Target, a DUF1636 domain-containing protein from Pseudomonadota: MILYVCTTCTSDGSFVETVRKGLPELDVKAVDCMSGCTRAQTVAFRAPGKVAYLFGDITAADLPNLRTFADLYVTSPDGTFADARVLDDLRTKALARIPA

Starting binder, a 117-residue nanobody (VHH): QVQLQESGGGLVQPGGSLRLSCAASGSISDHRIMGWYRQAPGKQREPVAISLRGGRLYYAEPVKGRFTISRDNAQNKVYLQMNSLKPEDTAVYYCWLHDYRRRVESWGQGTQVTVSS

Predicted structure:
């Protein structure tokens, strides 16, 4: 599982370090653009054989929900979820779901 | 590696209860997530109840309100309390663990739960 963080979605570009500090056990990669930057700040989750997810409107306040998403993503063999209510506001921030 | 040992399965009537137990080697920590999967005949293995990090819990929709996952860190055990059991709950139940620090997962051997009148 890799968590991509867009560096060009905001003027300061510092959110990558915020994510790395808040989620130190995740494999975090900085990327310039994920074609969804109209809803800055964006992050994406990918893993082999799983649905990929793009989230927008992310702030530091979302870090607990991103941690919960990562845990659920690990539990799902194909990256789909029957119930995502435990993700609170993050459910409404999904911009795209990309089939495996 | 973390070794997992399940117990508590069996035959029960509809509406009955069972408590599954899983003993884990080593400590249960904030860098490990644990839970229960099940596999019914002819179906894929699916998550049932997962103890997530930060005190959050996930339950599959068919079991919500009936099943409860809990931990006993002093005994290195994870439990699944199954109440109001239905024939649809008949499956092999597997304990599961993911360790973020070691980047590994572990499975128990499975315990059969049969709900039949």
């Amino acid at each position: 599982m890799i968590l991509y963080v867009c560096t060009t979605c905001t003027s300061d570009g510092s959110f990558v370090e915020t994510v790395r500090k808040g989620l130190p056990e995740l494999d975090v990669k900085a990327v310039d653009c994920m074609s969804g930057c109209t809803r800055a700040q964006t992050v994406a989750f990918r893993a082999p054989g799983k649905v990929a997810y793009l989230f927008g409107d992310i702030t530091a306040a979302d870090l607990p929900n991103l941690r919960t998403f990562a845990d659920l993503y690990v539990t799902s063999p194909d990256g789909t979820f029957a119930d995502a209510r435990v993700l609170d506001d993050l459910r409404t921030k999904a911009l795209a779901r990309i089939p495996a | 590696q973390v070794q997992l040992q399940e117990s508590g399965g069996g035959l029960v009537q509809p509406g009955g209860s069972l408590r599954l137990s899983c003993a884990a080697s080593g400590s249960i920590s904030d860098h490990r997530i644990m839970g229960w999967y099940r596999q019914a005949p002819g179906k894929q293995r699916e998550p049932v109840a997962i103890s997530l990090r930060g005190g959050r819990l996930y339950y599959a929709e068919p079991v919500k309100g009936r099943f409860t996952i809990s931990r006993d860190n002093a005994q290195n055990k994870v439990y699944l309390q199954m109440n109001s059991l239905k024939p649809e709950d008949t499956a092999v139940y597997y304990c599961w663990l993911h360790d973020y620090r070691r980047r590994v997962e572990s499975w128990g051997q499975g315990t059969q739960v049969t709900v039949s009148s």

The site centers on a helical stretch of the target carrying R67, T68, A70, D71, L72, V74 and T75. Around it lie the loop residues M1, P24 to D27, P77 and D83. The binder meets this surface with all three CDRs and part of its framework. Numbering runs sequentially along each chain and follows no antibody scheme.

All structures and binding outcomes here are computed, and none has been checked by experiment. Each trial mutates the binder and is compared with the working design, the best one so far.

In trial 1, engineering L52R into the working design greatly loosens predicted binding. The binder's L52, in CDR2, rests against the target's D71 and L72. With arginine there, no reliable model of the complex emerges. A long, charged side chain probably fits poorly against L72, even with an acid nearby.

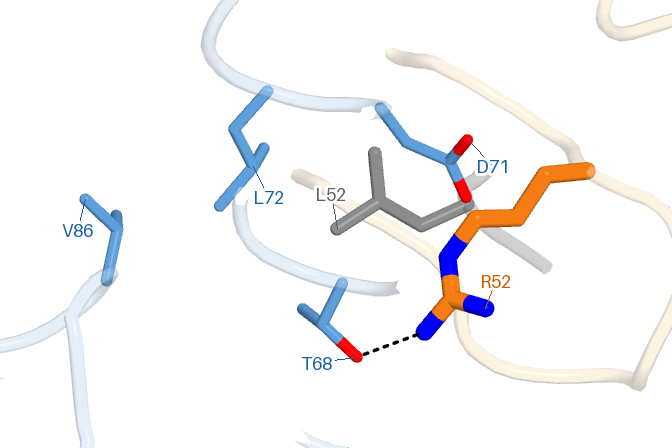
L52R beside the target's T68, D71, L72 and V86, with the old side chain in gray, the new one in orange and target residues in blue. In every panel, a dashed line is a polar contact in that particular model; a bond that most other predictions lack is treated as absent in the text.

In trial 2, predicted affinity after I33L is essentially unchanged. This CDR1 position touches the target's D71 and V74 as either isoleucine or leucine. The two are equal in size and similarly hydrophobic, and the branch point seems to matter little. The working design keeps I33.

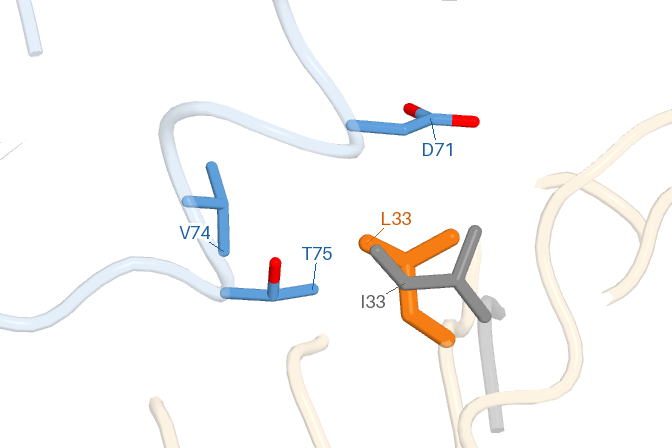
I33L with the target's D71, V74 and T75.

In trial 3, Y58I makes a binder predicted to be about equivalent to the working design. Isoleucine at this CDR2 position covers the target's L72, as tyrosine does, which suggests that the contact needs no aromatic ring. The binder's R53 loses its packing and backbone hydrogen bond with the target's D71, and its R56 loses a hydrogen bond to the target's T68, at no evident net cost. Y58 stays.

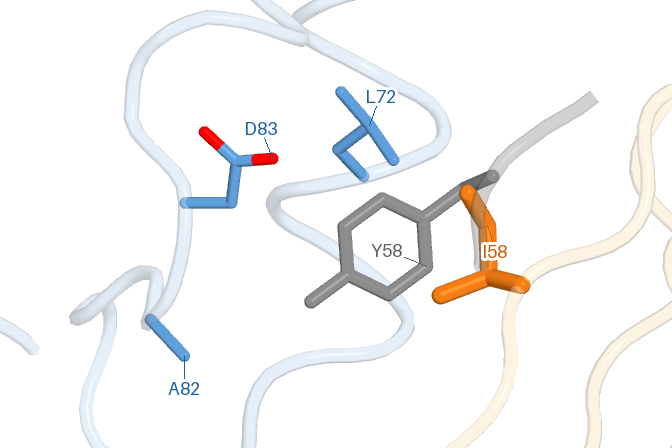
Y58I with the target's L72, A82 and D83.

Trial 4 combines I50Y and L52R, and predicted affinity is sharply lowered. In the working design, these CDR2 residues lie against the target helix, I50 on T75 and L52 on D71 and L72. The variant cannot be placed on the target with confidence. L52R does the same alone, so all this shows about tyrosine at 50 is that it offers no rescue.

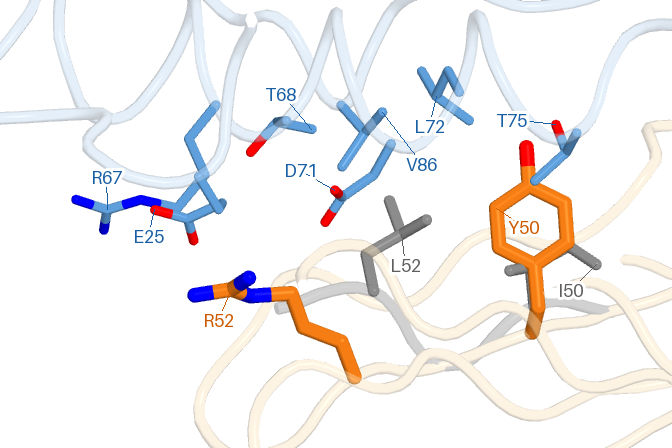
I50Y and L52R laid onto the working design's pose, near the target's D71, L72 and T75.

In trial 5, the predicted change in binding for L52F with Y59W is a decrease. The binder's F52 still touches the target's D71 but trades L72 for T75, and its R53 loses packing and a backbone hydrogen bond with D71. A new contact appears between the binder's Y100 and the target's M1. Position 59, also in CDR2, makes no lasting contact as either residue. A poorly fitting ring at 52 is therefore the likelier cause, though the mutations are not separated.

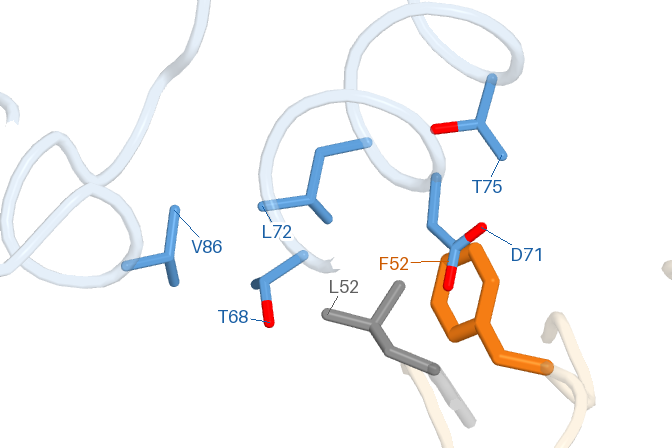
L52F with the target's T68, D71, L72, T75 and V86.

In trial 6, the predicted effect of Y100N on affinity is strongly detrimental. The binder's Y100, in CDR3, lies against the target's E25, L26, D71 and V74, and hydrogen bonds to D71 and to the backbone of A70 and D71. Asparagine yields no dependable bound structure. It can form hydrogen bonds, but probably lacks the reach and nonpolar surface to bridge the loop and the helix.

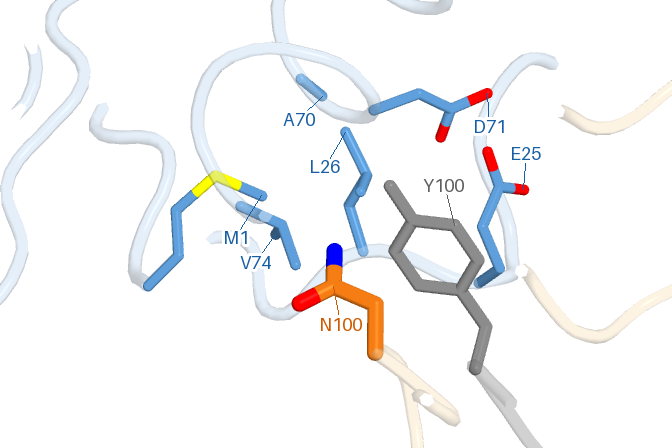
Y100N with the target's M1, E25, L26, A70, D71 and V74.

In trial 7, introducing R53Y roughly preserves predicted binding. The binder's R53, in CDR2, forms salt bridges with the target's E25 and D71 but also lies close to the positively charged R67. Tyrosine gives up the bridges while keeping the packing on R67 and the backbone hydrogen bond to D71. The binder's H31 gains contact with the target's E25, and its W96 loses contact with V74. Relief of charge repulsion may offset the lost bridges. R53 stays.

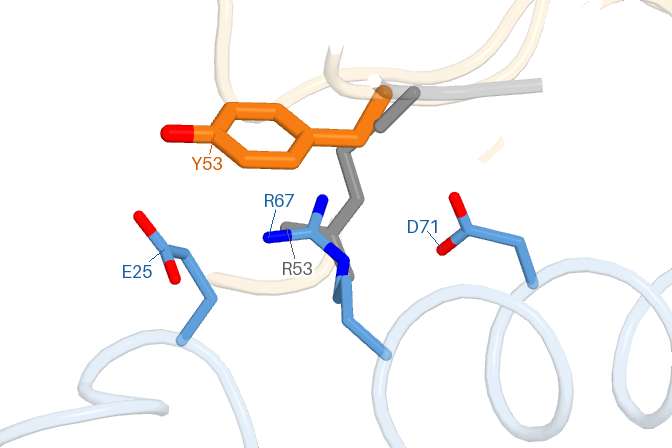
R53Y with the target's E25, R67 and D71.

In trial 8, predicted affinity after R53F and R56H is reduced. F53 makes the same contacts as tyrosine in trial 7, and the binder's H31 again meets the target's E25. The larger change is at 56, also in CDR2. There, arginine hydrogen bonds to the target's N65, T68 and V86 backbone, packs against T68 and V86, and forms a salt bridge with D88. Histidine only grazes T68. That points toward R56H as the cause, without isolating it.

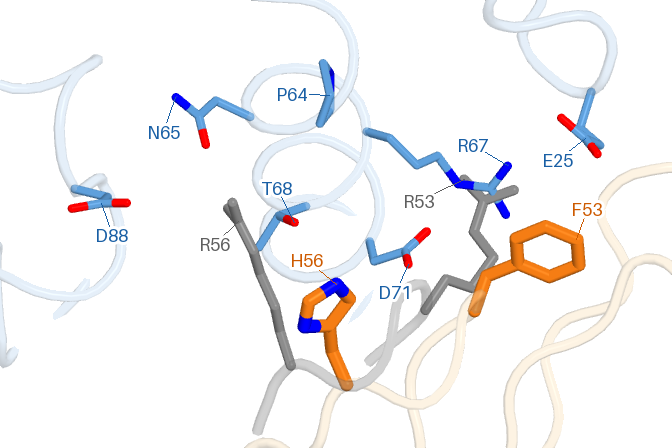
R53F and R56H with the target's E25, N65, R67, T68, D71 and D88.

In trial 9, W96Y gives a binder expected to be about as good as the working design. Tryptophan at this CDR3 position covers the target's V74 and T75, while the smaller tyrosine reaches only T75. The binder's I33, H98 and Y100 also touch V74, which may make the lost contact dispensable. W96 stays.

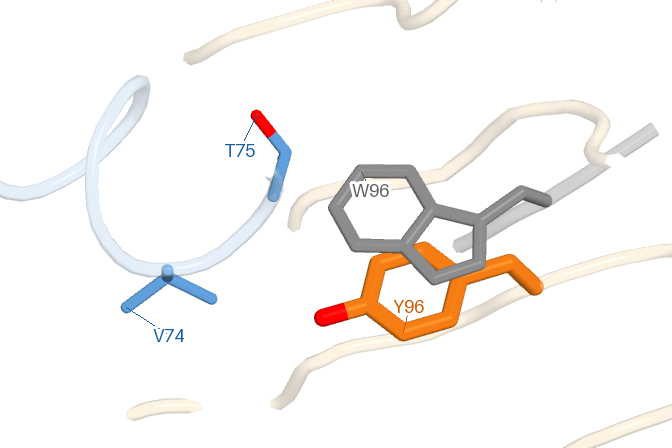
W96Y with the target's V74 and T75.

Trial 10 combines R56L and Y59L, and predicted affinity drops steeply. No trustworthy complex is modelled. Leucine at 56 cannot supply arginine's hydrogen bonds or its salt bridge to the target's D88, which is a plausible cause. The binder's Y59 has no steady contact to lose, but replacing it could disturb the nanobody itself.

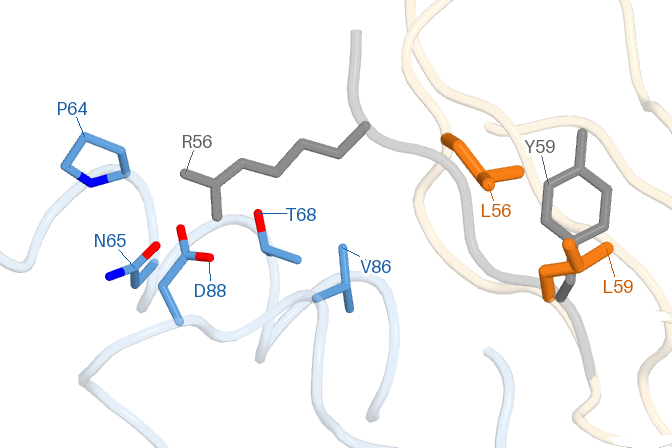
R56L and Y59L laid onto the working design's pose, near the target's N65, T68, V86 and D88.

In trial 11, the predicted change in binding for R53I with R56L is a large decrease. Both CDR2 arginines become nonpolar, removing the side chains that pair with the target's E25, D71 and D88, and the variant finds no convincing pose. R56L is common to this trial and trial 10, which strengthens the suspicion that leucine is unsuitable there. R53I may also contribute.

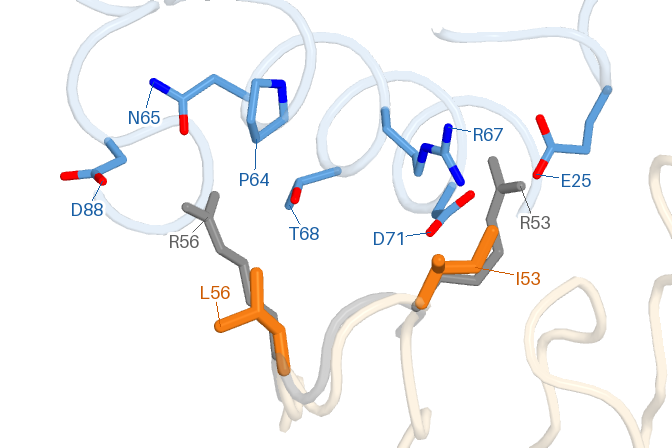
R53I and R56L with the target's E25, N65, R67, T68, D71 and D88.

In trial 12, the predicted effect of R56Y with Y100A is detrimental. The binder's Y56 retains only packing against the target's V86, and its A100 merely brushes E25. Its R53 also loses packing on E25 and D71 and the backbone hydrogen bond to D71. Meanwhile, in CDR3, R101 meets the target's E25 and R103 hydrogen bonds to the backbone of E25 and L26. These new contacts may explain why the loss is milder than with Y100N, although alanine is smaller still.

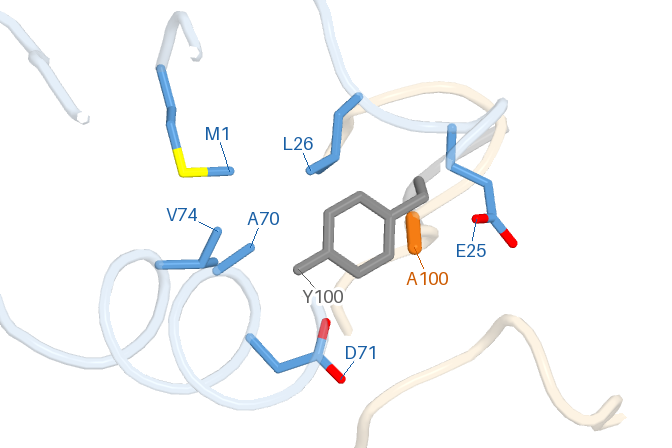
Y100A with the target's M1, E25, L26, A70, D71 and V74.

In trial 13, putting R53S into the working design leaves predicted binding about where it is. Serine replaces the salt bridges with hydrogen bonds to the target's R67 and D71, and keeps the packing on R67 and the backbone bond to D71. The binder's H31 again touches the target's E25. With both serine and tyrosine tolerated, position 53 appears not to need a positive charge. R53 is retained.

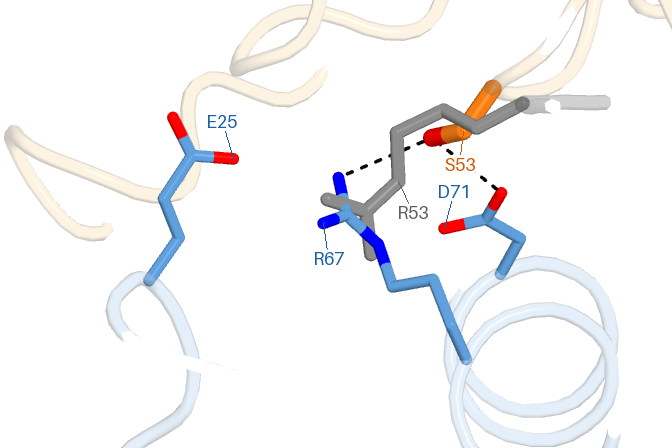
R53S with the target's E25, R67 and D71.

In trial 14, predicted affinity after I33D and Y100F is greatly reduced. The modelling settles on no reliable complex. Aspartate at 33 would put a negative charge beside the target's D71 and the nonpolar V74. Phenylalanine at 100 keeps the ring but lacks the hydroxyl that can hydrogen bond to the helix. Either mutation could be responsible, or both.

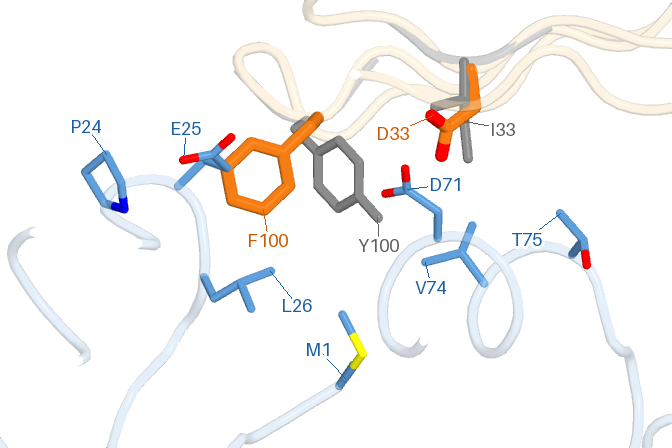
I33D and Y100F laid onto the working design's pose, near the target's E25, L26, D71 and V74.

In trial 15, I33L with R56K makes a better predicted binder of the target. The binder's L33 keeps the contacts with the target's D71 and V74. Its K56 hydrogen bonds to T68 but gives up arginine's contacts with N65, V86 and D88, and its framework residue P47 now touches the target's P77. I33L is neutral alone, so the gain probably comes from R56K or from the pairing. The contacts do not readily explain it, but the salt bridge to D88 is evidently dispensable. Both mutations enter the working design.

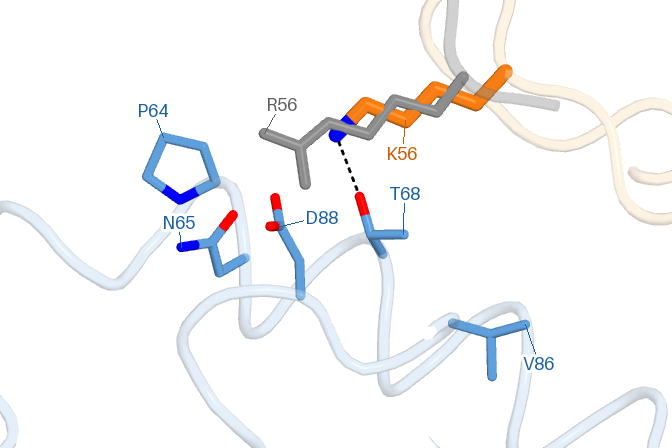
R56K with the target's P64, N65, T68, V86 and D88.

Trial 16 tests R53Q, and predicted affinity is raised. Glutamine hydrogen bonds to the target's E25 and D71 in place of the salt bridges, and keeps the packing on E25, R67 and D71 and the backbone bond to D71. The binder's H31 meets the target's E25, and its R103 gains a salt bridge with D27. Glutamine probably suits this mixed-charge patch because it reaches both acids, which serine and tyrosine do not, without repelling R67. R53Q joins the working design.

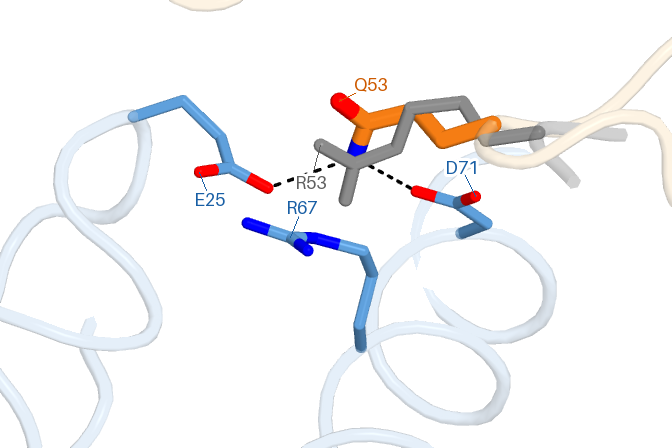
R53Q with the target's E25, R67 and D71.

In trial 17, the predicted change in binding for L33I with Y58N is a large decrease. The binder's I33 touches the target's D71 but no longer V74, and its N58 still meets L72. Its Q53 loses contact with E25 and its side-chain hydrogen bond to D71, while its R103 gains packing on the target's D27. Isoleucine and leucine at 33 are interchangeable in trial 2, so suspicion falls on Y58N, a polar residue set against the hydrophobic L72. The background has changed since then, however, so this remains an inference. Neither mutation is kept.

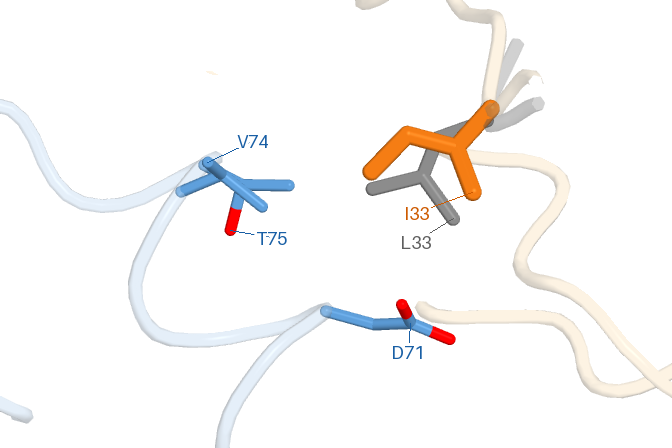
L33I with the target's D71, V74 and T75.

In trial 18, the predicted effect of H31R with Q53S on affinity is detrimental. In CDR1, R31 rests against the target's E25 as histidine does, with no salt bridge. The binder's S53 keeps its hydrogen bonds to D71 and its packing on R67 but falls short of E25. Its L33 loses the target's V74, and its R103 gains packing on D27. Serine only matches arginine in trial 13, whereas glutamine improves on it, so Q53S could account for the loss. The part played by H31R is unresolved, and neither mutation is kept.

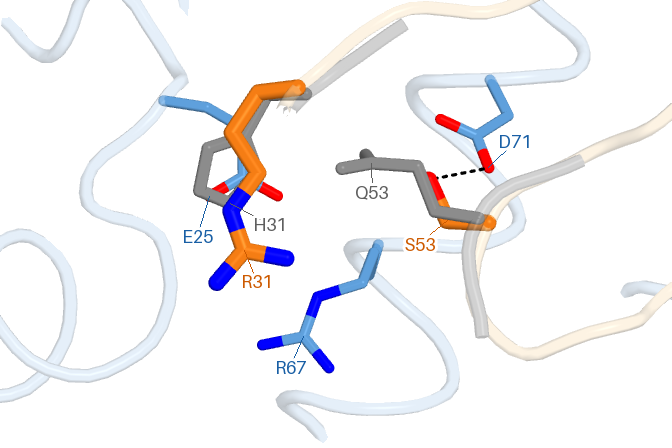
H31R and Q53S with the target's E25, R67 and D71.

The best design overall is the one from trial 16, carrying I33L, R53Q and R56K. Its interface is modelled with confidence, and it is predicted to bind far better than the starting nanobody.

Final sequence: QVQLQESGGGLVQPGGSLRLSCAASGSISDHRLMGWYRQAPGKQREPVAISLQGGKLYYAEPVKGRFTISRDNAQNKVYLQMNSLKPEDTAVYYCWLHDYRRRVESWGQGTQVTVSS

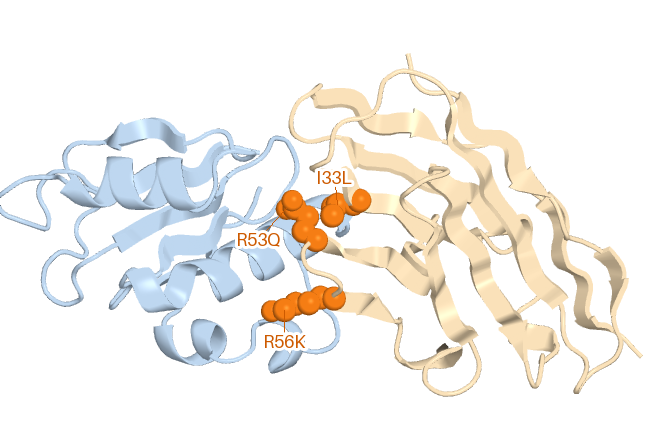
The final complex, with the target in pale blue, the binder in pale orange and the side chains that differ from the start as orange spheres.

For this target, the predictions favor a binder that covers the helix from D71 to T75 with well-fitting, mostly hydrophobic side chains. On the binder, that means leucine at 52, leucine or isoleucine at 33, and tyrosine or isoleucine at 58. Tyrosine is favored at 100, where it links the target's E25 and L26 to the helix, and every variant lacking it fares worse. Position 96 accepts tryptophan or tyrosine. The binder's Y37, I50 and H98 complete the cover over the target's V74 and T75, but none is tested alone.

At the polar edge, the predictions favor glutamine at binder position 53, a neutral side chain long enough to hydrogen bond to the target's E25 and D71 while lying next to R67. At 56 they favor a long, flexible, positively charged residue near the target's T68, with lysine in the best design. Keeping every salt bridge is not necessary, since both favorable steps give some up.

The clearest things to avoid are arginine at 52 and asparagine at 100, each predicted to be very damaging alone. The evidence against phenylalanine at 52, aspartate at 33, asparagine at 58, and leucine, histidine or tyrosine at 56 is less certain, because each appears only alongside another mutation.